The target is a bacterial STAS domain-containing protein, possibly just one domain of it. The binding site spans two helical stretches and a neighbouring loop region.

Target sequence: MIHVKERVLNGGTIAVMVDGVLDEAGVMVLKDVFGQHLPEKRKVLLDLEGVVHVTREGIGFLYEIREAVNITNLPEFVKLETRARKI

The binder is a nanobody, numbered sequentially along its chain.

Starting sequence: QVQLVESGGGSVQAGGSLRLSCVASGDTDIIRMMGWFRQAPGKEREGVAALHKRFGWTYYADSVKGRFTVSLDNAKNTVYLQMNSLKPEDTALYYCAAGRIFTREILEPEKYDYWGQGTQVTVSA

Predicted complex (target, then binder):
Amino acid sequence: MIHVKERVLNGGTIAVMVDGVLDEAGVMVLKDVFGQHLPEKRKVLLDLEGVVHVTREGIGFLYEIREAVNITNLPEFVKLETRARKI
Amino acid sequence: QVQLVESGGGSVQAGGSLRLSCVASGDTDIIRMMGWFRQAPGKEREGVAALHKRFGWTYYADSVKGRFTVSLDNAKNTVYLQMNSLKPEDTALYYCAAGRIFTREILEPEKYDYWGQGTQVTVSA
């Protein structure tokens, strides 16, 4: 289960802040959130500081969007699990 | 290895419509984005419309927004470009392309790995 907050930063970048577990259900929430912004050519910053766990589905999603969304505060445990993929 | 085959090009009068199709075959599981590009004589190839393959997020060049619709039939690995209200300025060779990495620069040709041979669209005044 994740909790997502959105905030518009100076310059129009959309900050998407995530707390909890990034699993398959969480990916579908983020898919809907990003679907409101990416087709409109908005810049998106995904802040993972509050994430306590990322499932295999979550890691795959982060890898897939790595060149389209600015991912910040990626937890060290995720970096260890994805070092072969270079998120 | 991915192969892309376009079809549906032709000649129409201004105001008309055409629908382009592009069938992808081969290692299609590696495709993350698909797009349509065009090149008129004496001009550089430019992005027209594209989409994210898994989630269906769509992108359009400003010059075609509201007139063209890109869509995907995942079961057939086929991307379509519905072109309505065609103008003579839309005359070009249209290419289908597929990319392995999803990026914000989804309408930039250099971000795509696989290309079709193109299908001609001619719009007369």
């Amino acid at each position: 289960m994740i909790h997502v907050k959105e905030r518009v930063l100076n310059g129009g970048t959309i900050a998407v802040m995530v707390d909890g577990v990034l699993d398959e259900a969480g990916v579908m929430v983020l898919k809907d959130v990003f679907g409101q912004h990416l087709p409109e050519k908005r810049k998106v910053l995904l802040d993972l500081e509050g994430v306590v766990h990322v499932t295999r589905e979550g890691i795959g999603f982060l890898y897939e969007i790595r060149e389209a969304v600015n991912i910040t505060n990626l937890p060290e445990f995720v970096k260890l699990e994805t070092r072969a993929r270079k998120i | 290895q991915v192969q892309l085959v376009e079809s549906g090009g032709g000649s129409v009068q201004a105001g008309g419509s055409l629908r382009l199709s592009c069938v992808a075959s081969g290692d299609t599981d590696i495709i993350r984005m698909m797009g349509w590009f065009r090149q008129a004589p004496g001009k550089e190839r430019e992005g027209v419309a594209a989409l994210h393959k898994r989630f269906g997020w769509t992108y359009y060049a400003d010059s075609v927004k509201g007139r063209f619709t890109v869509s995907l039939d995942n079961a057939k690995n086929t991307v379509y470009l519905q072109m309505n209200s065609l103008k003579p300025e839309d005359t070009a060779l249209y290419y289908c392309a597929a990319g392995r990495i999803f990026t914000r620069e989804i309408l930039e040709p250099e971000k795509y790995d696989y290309w079709g041979q193109g299908t001609q669209v001619t719009v007369s005044a």

All structures and changes in binding here come from prediction, not experiment. Each mutant is compared with the parent, the best design so far, and every swap is in the binder.

## Mutant 1

Problem: Binder R32 in CDR1 rests against target E64, while W57 in CDR2 covers target K31, F34, G35, L38 and P39. Does R32M/W57T favour binding or disfavour it?

Solution: It strongly disfavours predicted binding. No reliable complex emerges. Threonine probably cannot cover the tryptophan's patch, and methionine removes a positive charge beside E64; either could matter.

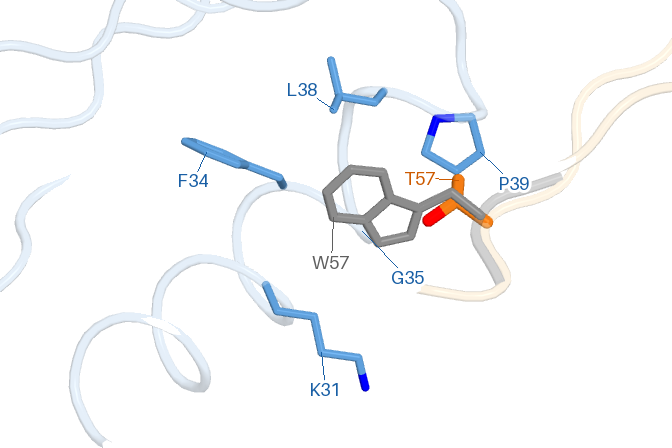
W57T laid onto the parent's pose near target K31, F34, G35, L38 and P39, with the old side chain gray, the new orange and target residues blue. Throughout, dashed lines are the polar contacts of just the one model drawn; the discussion ignores those that don't recur across predictions.

## Mutant 2

Problem: Next to W57 and its broad patch, binder T58 grazes target P39. Does W57L/T58L disrupt association with the target?

Solution: Yes, predicted association is severely disrupted. The binder cannot be placed with confidence. Leucine keeps position 57 hydrophobic, so the ring's size and flatness may be what counts, though T58L could contribute.

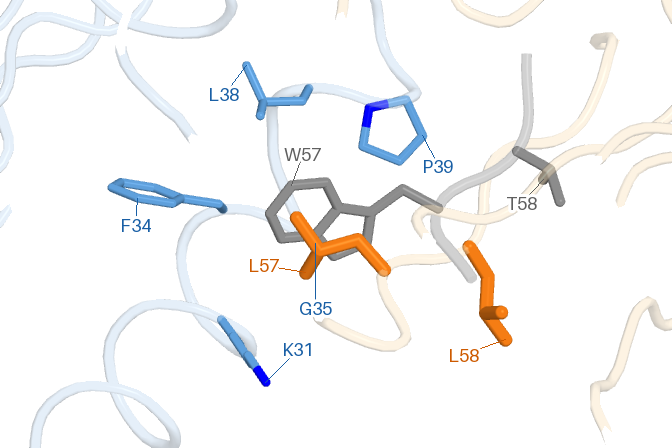
W57L/T58L with target K31, F34, G35, L38 and P39.

## Mutant 3

Problem: Binder H52 in CDR2 hydrogen-bonds to target E64, and F102 in CDR3 lies against target L38 and A68. Is H52G/F102N likely to strengthen binding?

Solution: No, it probably weakens it greatly. The modelled arrangement becomes uncertain. Polar asparagine may suit that nonpolar surface poorly, and glycine may loosen CDR2.

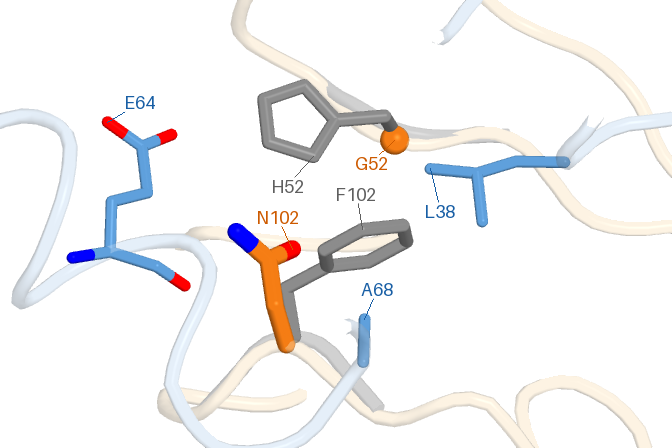
H52G/F102N laid onto the parent's pose near target L38, E64 and A68.

## Mutant 4

Problem: Binder M33 in CDR1 has no lasting contact with the target. What is the binding consequence of M33Q?

Solution: Enhanced binding is predicted, and this mutant becomes the parent. Glutamine makes no lasting contact either, but binder R104 gains a backbone-to-backbone hydrogen bond with target E67. The effect may be indirect, through how CDR3 sits.

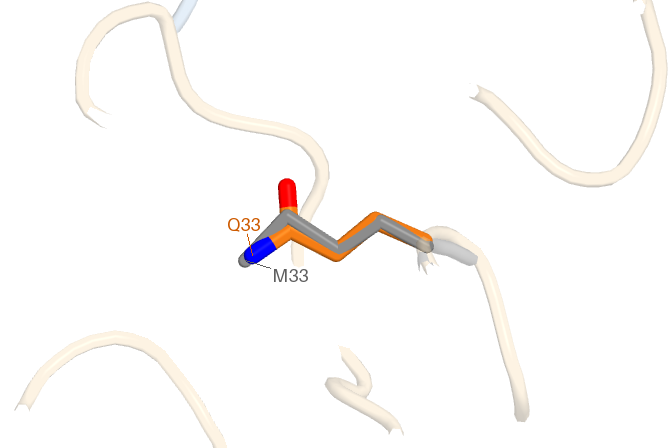
M33Q, with no target residue close enough to draw.

## Mutant 5

Problem: Binder R32 touches target E64, and R54 in CDR2 forms a salt bridge with it. Does R32Y/R54G favour binding or disfavour it?

Solution: It heavily disfavours binding in the model. No dependable docking is found. Removing both positive charges plausibly leaves the acidic E64 without a counter-charge.

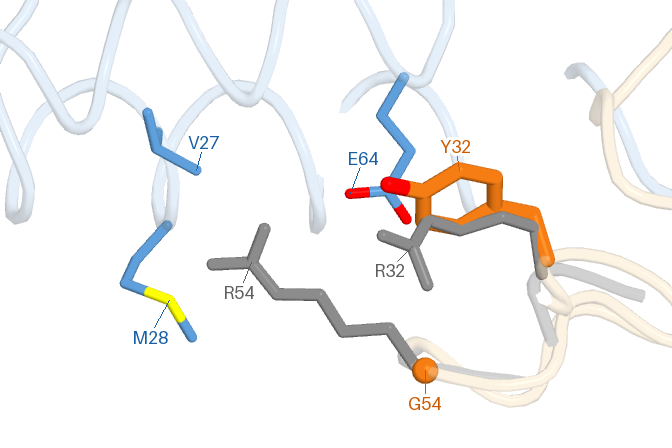
R32Y/R54G with target V27, M28 and E64.

## Mutant 6

Problem: Binder W57 spans target K31, F34, G35 and L38, while Y59 in CDR2 leans on target L38 and P39. Does W57E/Y59I disrupt association?

Solution: Yes, computed association is badly disrupted. The binder's position is unresolved. Two aromatic rings are gone, and burying glutamate on a largely nonpolar patch would probably be costly.

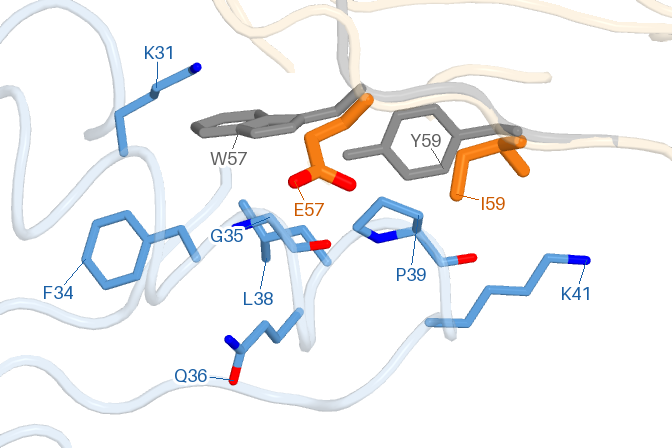
W57E/Y59I laid onto the parent's pose near target K31, F34, G35, L38, P39 and K41.

## Mutant 7

Problem: Binder R54 pairs with target E64, and T103 in CDR3 brushes target E67 and A68. Is R54K/T103V likely to strengthen binding?

Solution: Yes, that is the prediction, and both swaps are carried forward. K54 has no stable target contact, but binder R32 takes over the salt bridge and H52 settles against E64. V103 rests on E67. The new charge pairing or the closer packing could explain the gain.

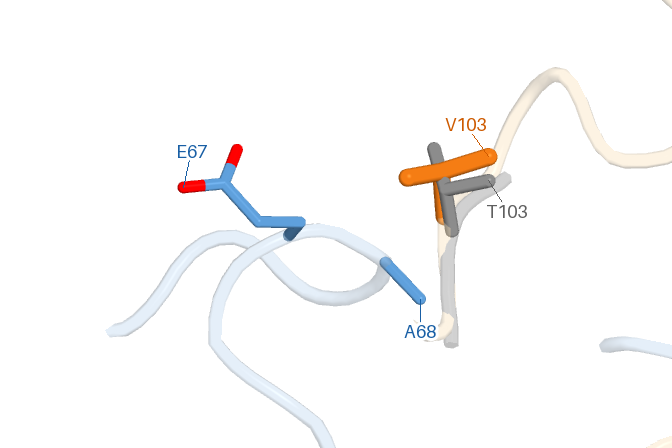
T103V with target E67 and A68.

## Mutant 8

Problem: Binder M34 in CDR1 makes no persistent target contact, while F102 touches target L38 and A68. What does M34L/F102L do to binding?

Solution: Reduced binding is predicted. L102 keeps A68 but loses L38, although binder W57 picks up target I65. Leucine's shorter reach may be responsible, or L34, still away from the target, may act indirectly.

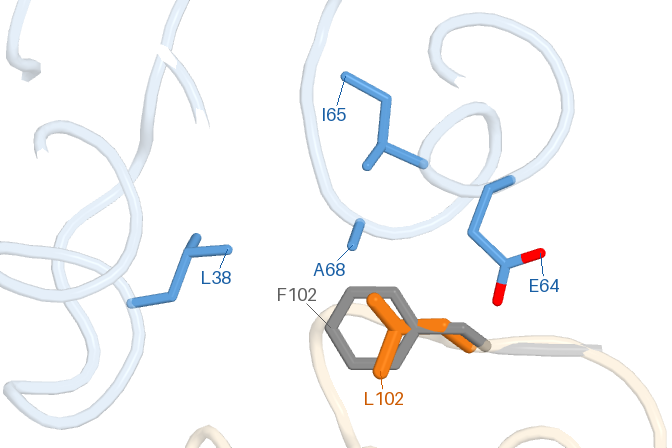
F102L with target L38, E64, I65 and A68.

## Mutant 9

Problem: In CDR3, binder I101 lies along target E67, and F102 meets target L38 and A68. Does I101R/F102A favour binding or disfavour it?

Solution: It sharply disfavours predicted binding. R101 forms a salt bridge with E67, but A102 only skims the target. Binder H52 loses target E64 as K54 and F55 move against it. Lost hydrophobic bulk at 102 probably outweighs the new charge pair.

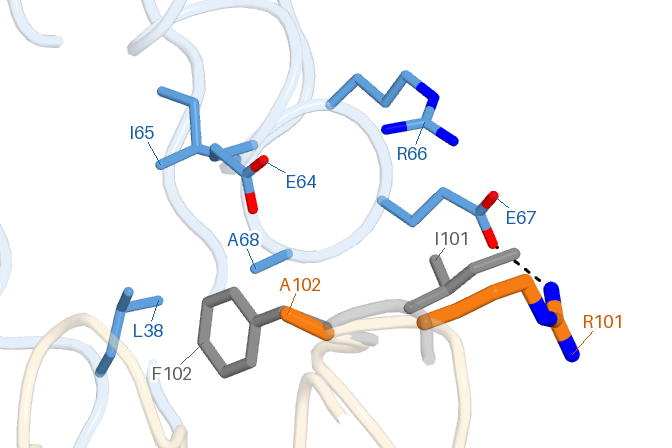
I101R/F102A with target L38, E64, I65, R66, E67 and A68.

## Mutant 10

Problem: Binder H52 touches and hydrogen-bonds to target E64, while T58 grazes target P39. Does H52S/T58K disrupt association?

Solution: No, predicted association is promoted, making this the new parent. S52 loses the E64 contact, K58 still just grazes P39, and binder F102 leaves target L38. However, binder R32, K54 and F55 close around E64. The smaller serine may make room for them, though neither swap is tested alone.

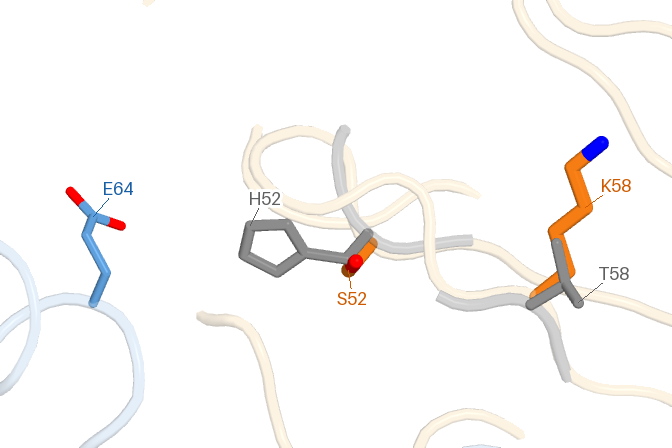
H52S/T58K with target E64.

## Mutant 11

Problem: Binder Y59 covers target L38 and P39, and F102 now rests only on target A68. Is Y59F/F102I likely to strengthen binding?

Solution: No, it is predicted to be roughly neutral, so the parent stays. F59 keeps the same contacts, suggesting the hydroxyl is dispensable. I102 touches the target only lightly. Binder W57 trades P39 for a hydrogen bond to the target K31 backbone, and I101 reaches target R66, perhaps compensating.

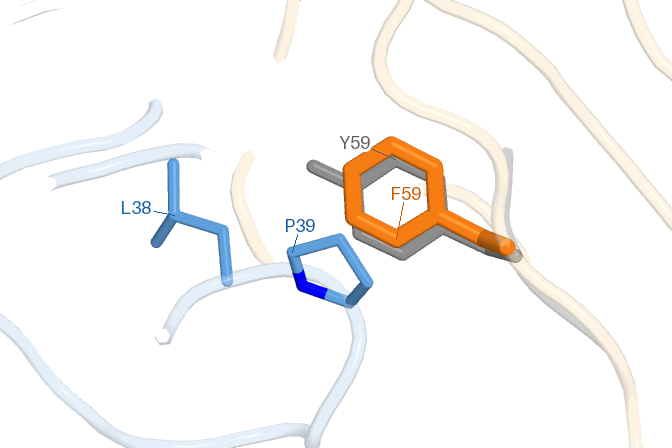
Y59F with target L38 and P39.

## Mutant 12

Problem: Binder V103 sits against target E67. What is the binding consequence of reverting it with V103T?

Solution: Predicted binding is essentially unaltered, and valine stays. The similarly shaped threonine keeps the contact, while binder framework K65 gains a salt bridge with target E40. This hints that R54K mattered more in mutant 7, although the parent has since changed.

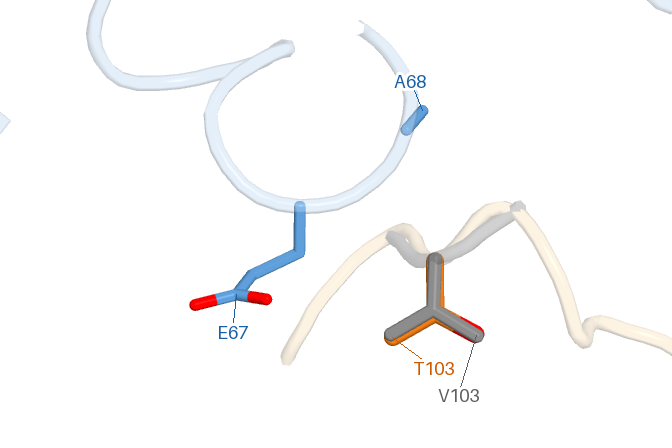
V103T with target E67 and A68.

## Mutant 13

Problem: Binder W57 stretches across its patch from target K31 to P39, and F102 touches target A68. Does W57V/F102L favour binding or disfavour it?

Solution: It greatly disfavours computed binding. No trustworthy complex results. F102L accompanied a milder loss in mutant 8, so the likelier cause is valine's inability to replace the large ring.

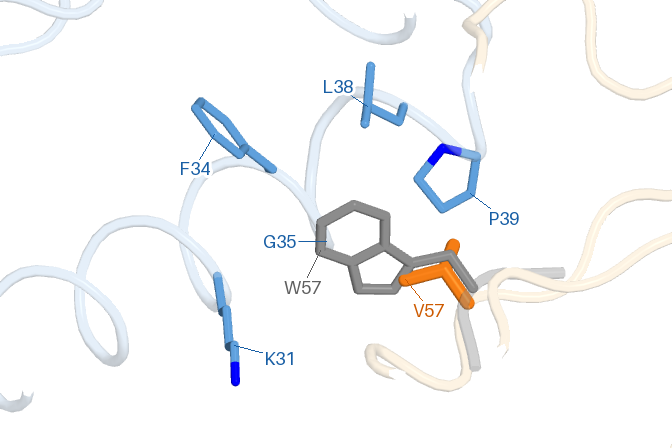
W57V with target K31, F34, G35, L38 and P39.

## Mutant 14

Problem: Binder R32 forms a salt bridge with target E64. R104 in CDR3 touches target A68 and the like-charged K43, and bonds to the E67 backbone. Does R32D/R104K disrupt association?

Solution: Yes, predicted association is strongly disrupted. D32 puts a negative charge beside E64, while K104 keeps A68 and the backbone bond but loses K43. Turning attraction into repulsion at 32 is the probable main cost.

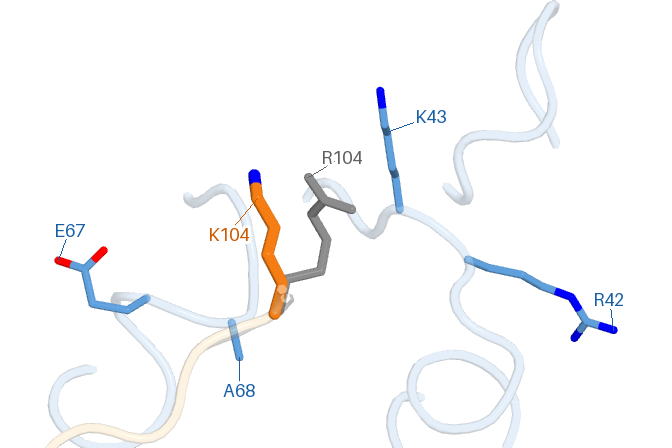
R104K with target R42, K43, E67 and A68.

## Mutant 15

Problem: Binder Y59 lies over target L38 and P39, and I101 against target E67. Is Y59F/I101H likely to strengthen binding?

Solution: No, the prediction is about neutral, and neither swap is kept. F59 preserves its contacts, and H101 adds a hydrogen bond to E67. Binder K65 pairs with target E40, but W57 loses P39 and V103 loses E67. These gains and losses may cancel.

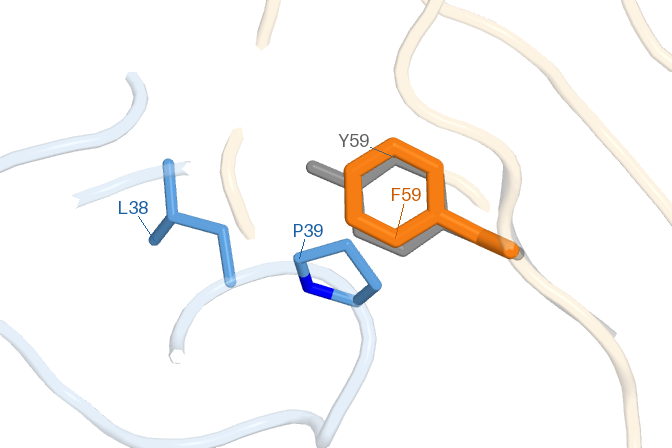
Y59F with target L38 and P39.

## Mutant 16

Problem: Binder E110 in CDR3 makes no sustained target contact. What does E110S do to binding?

Solution: Predicted binding is about unaltered, so the parent remains. Serine also stays clear of the target. The salt bridge from binder K65 to target E40 reappears, again without evident benefit.

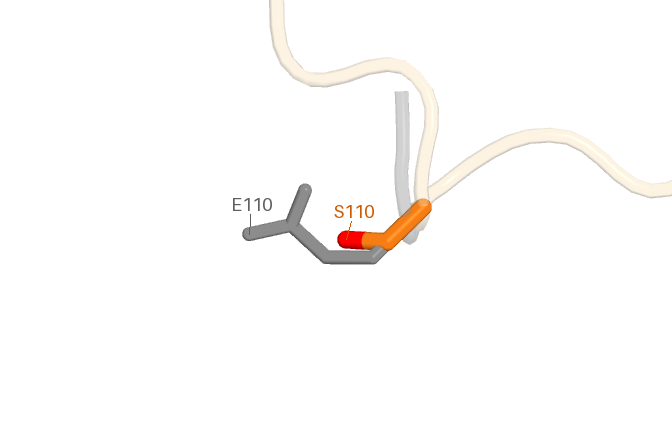
E110S, with no target residue near enough to draw.

## What the target wants

The best design is mutant 10, carrying M33Q/H52S/R54K/T58K/T103V. Its predicted binding is far better than the starting design's, and its modelled interface is confident.

Final sequence: QVQLVESGGGSVQAGGSLRLSCVASGDTDIIRQMGWFRQAPGKEREGVAALSKKFGWKYYADSVKGRFTVSLDNAKNTVYLQMNSLKPEDTALYYCAAGRIFVREILEPEKYDYWGQGTQVTVSA

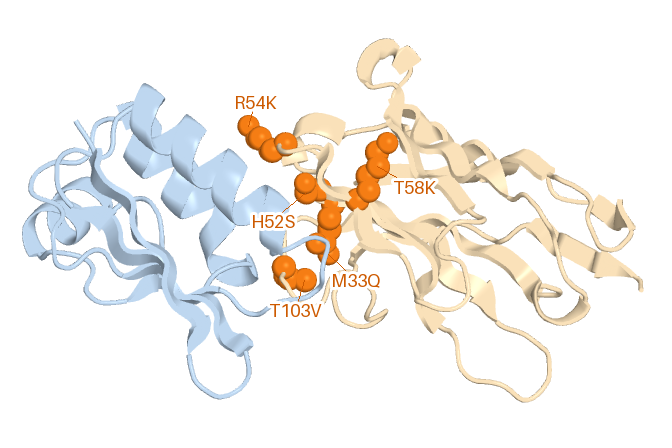
The whole final complex, with the target pale blue, the binder pale orange and side chains that differ from the start as orange spheres.

The predictions favour aromatic cover from CDR2: binder W57 across the target's K31 to P39 patch, F55 against target K31, F61, E64 and I65, and tyrosine or phenylalanine at 59 over target L38 and P39. Every mutant replacing W57 fares far worse, though each carries a second swap.

Target E64 appears to want positive neighbours, supplied by binder R32 and K54, and binder 52 can be a small serine. In CDR3, the predictions favour a bulky hydrophobic residue at 102 near target A68. Isoleucine or histidine at 101 and valine or threonine at 103 are tolerated by target E67. Glutamine at 33 seems to help indirectly, alongside a backbone bond from binder R104 to E67. Framework Y60 and D62 hold target K41 through a backbone hydrogen bond and a salt bridge, but are never varied.

The predictions argue against shrinking W57, removing or reversing the charge at 32, and putting a small or polar residue at 102. An extra salt bridge alone does not assure better predicted binding.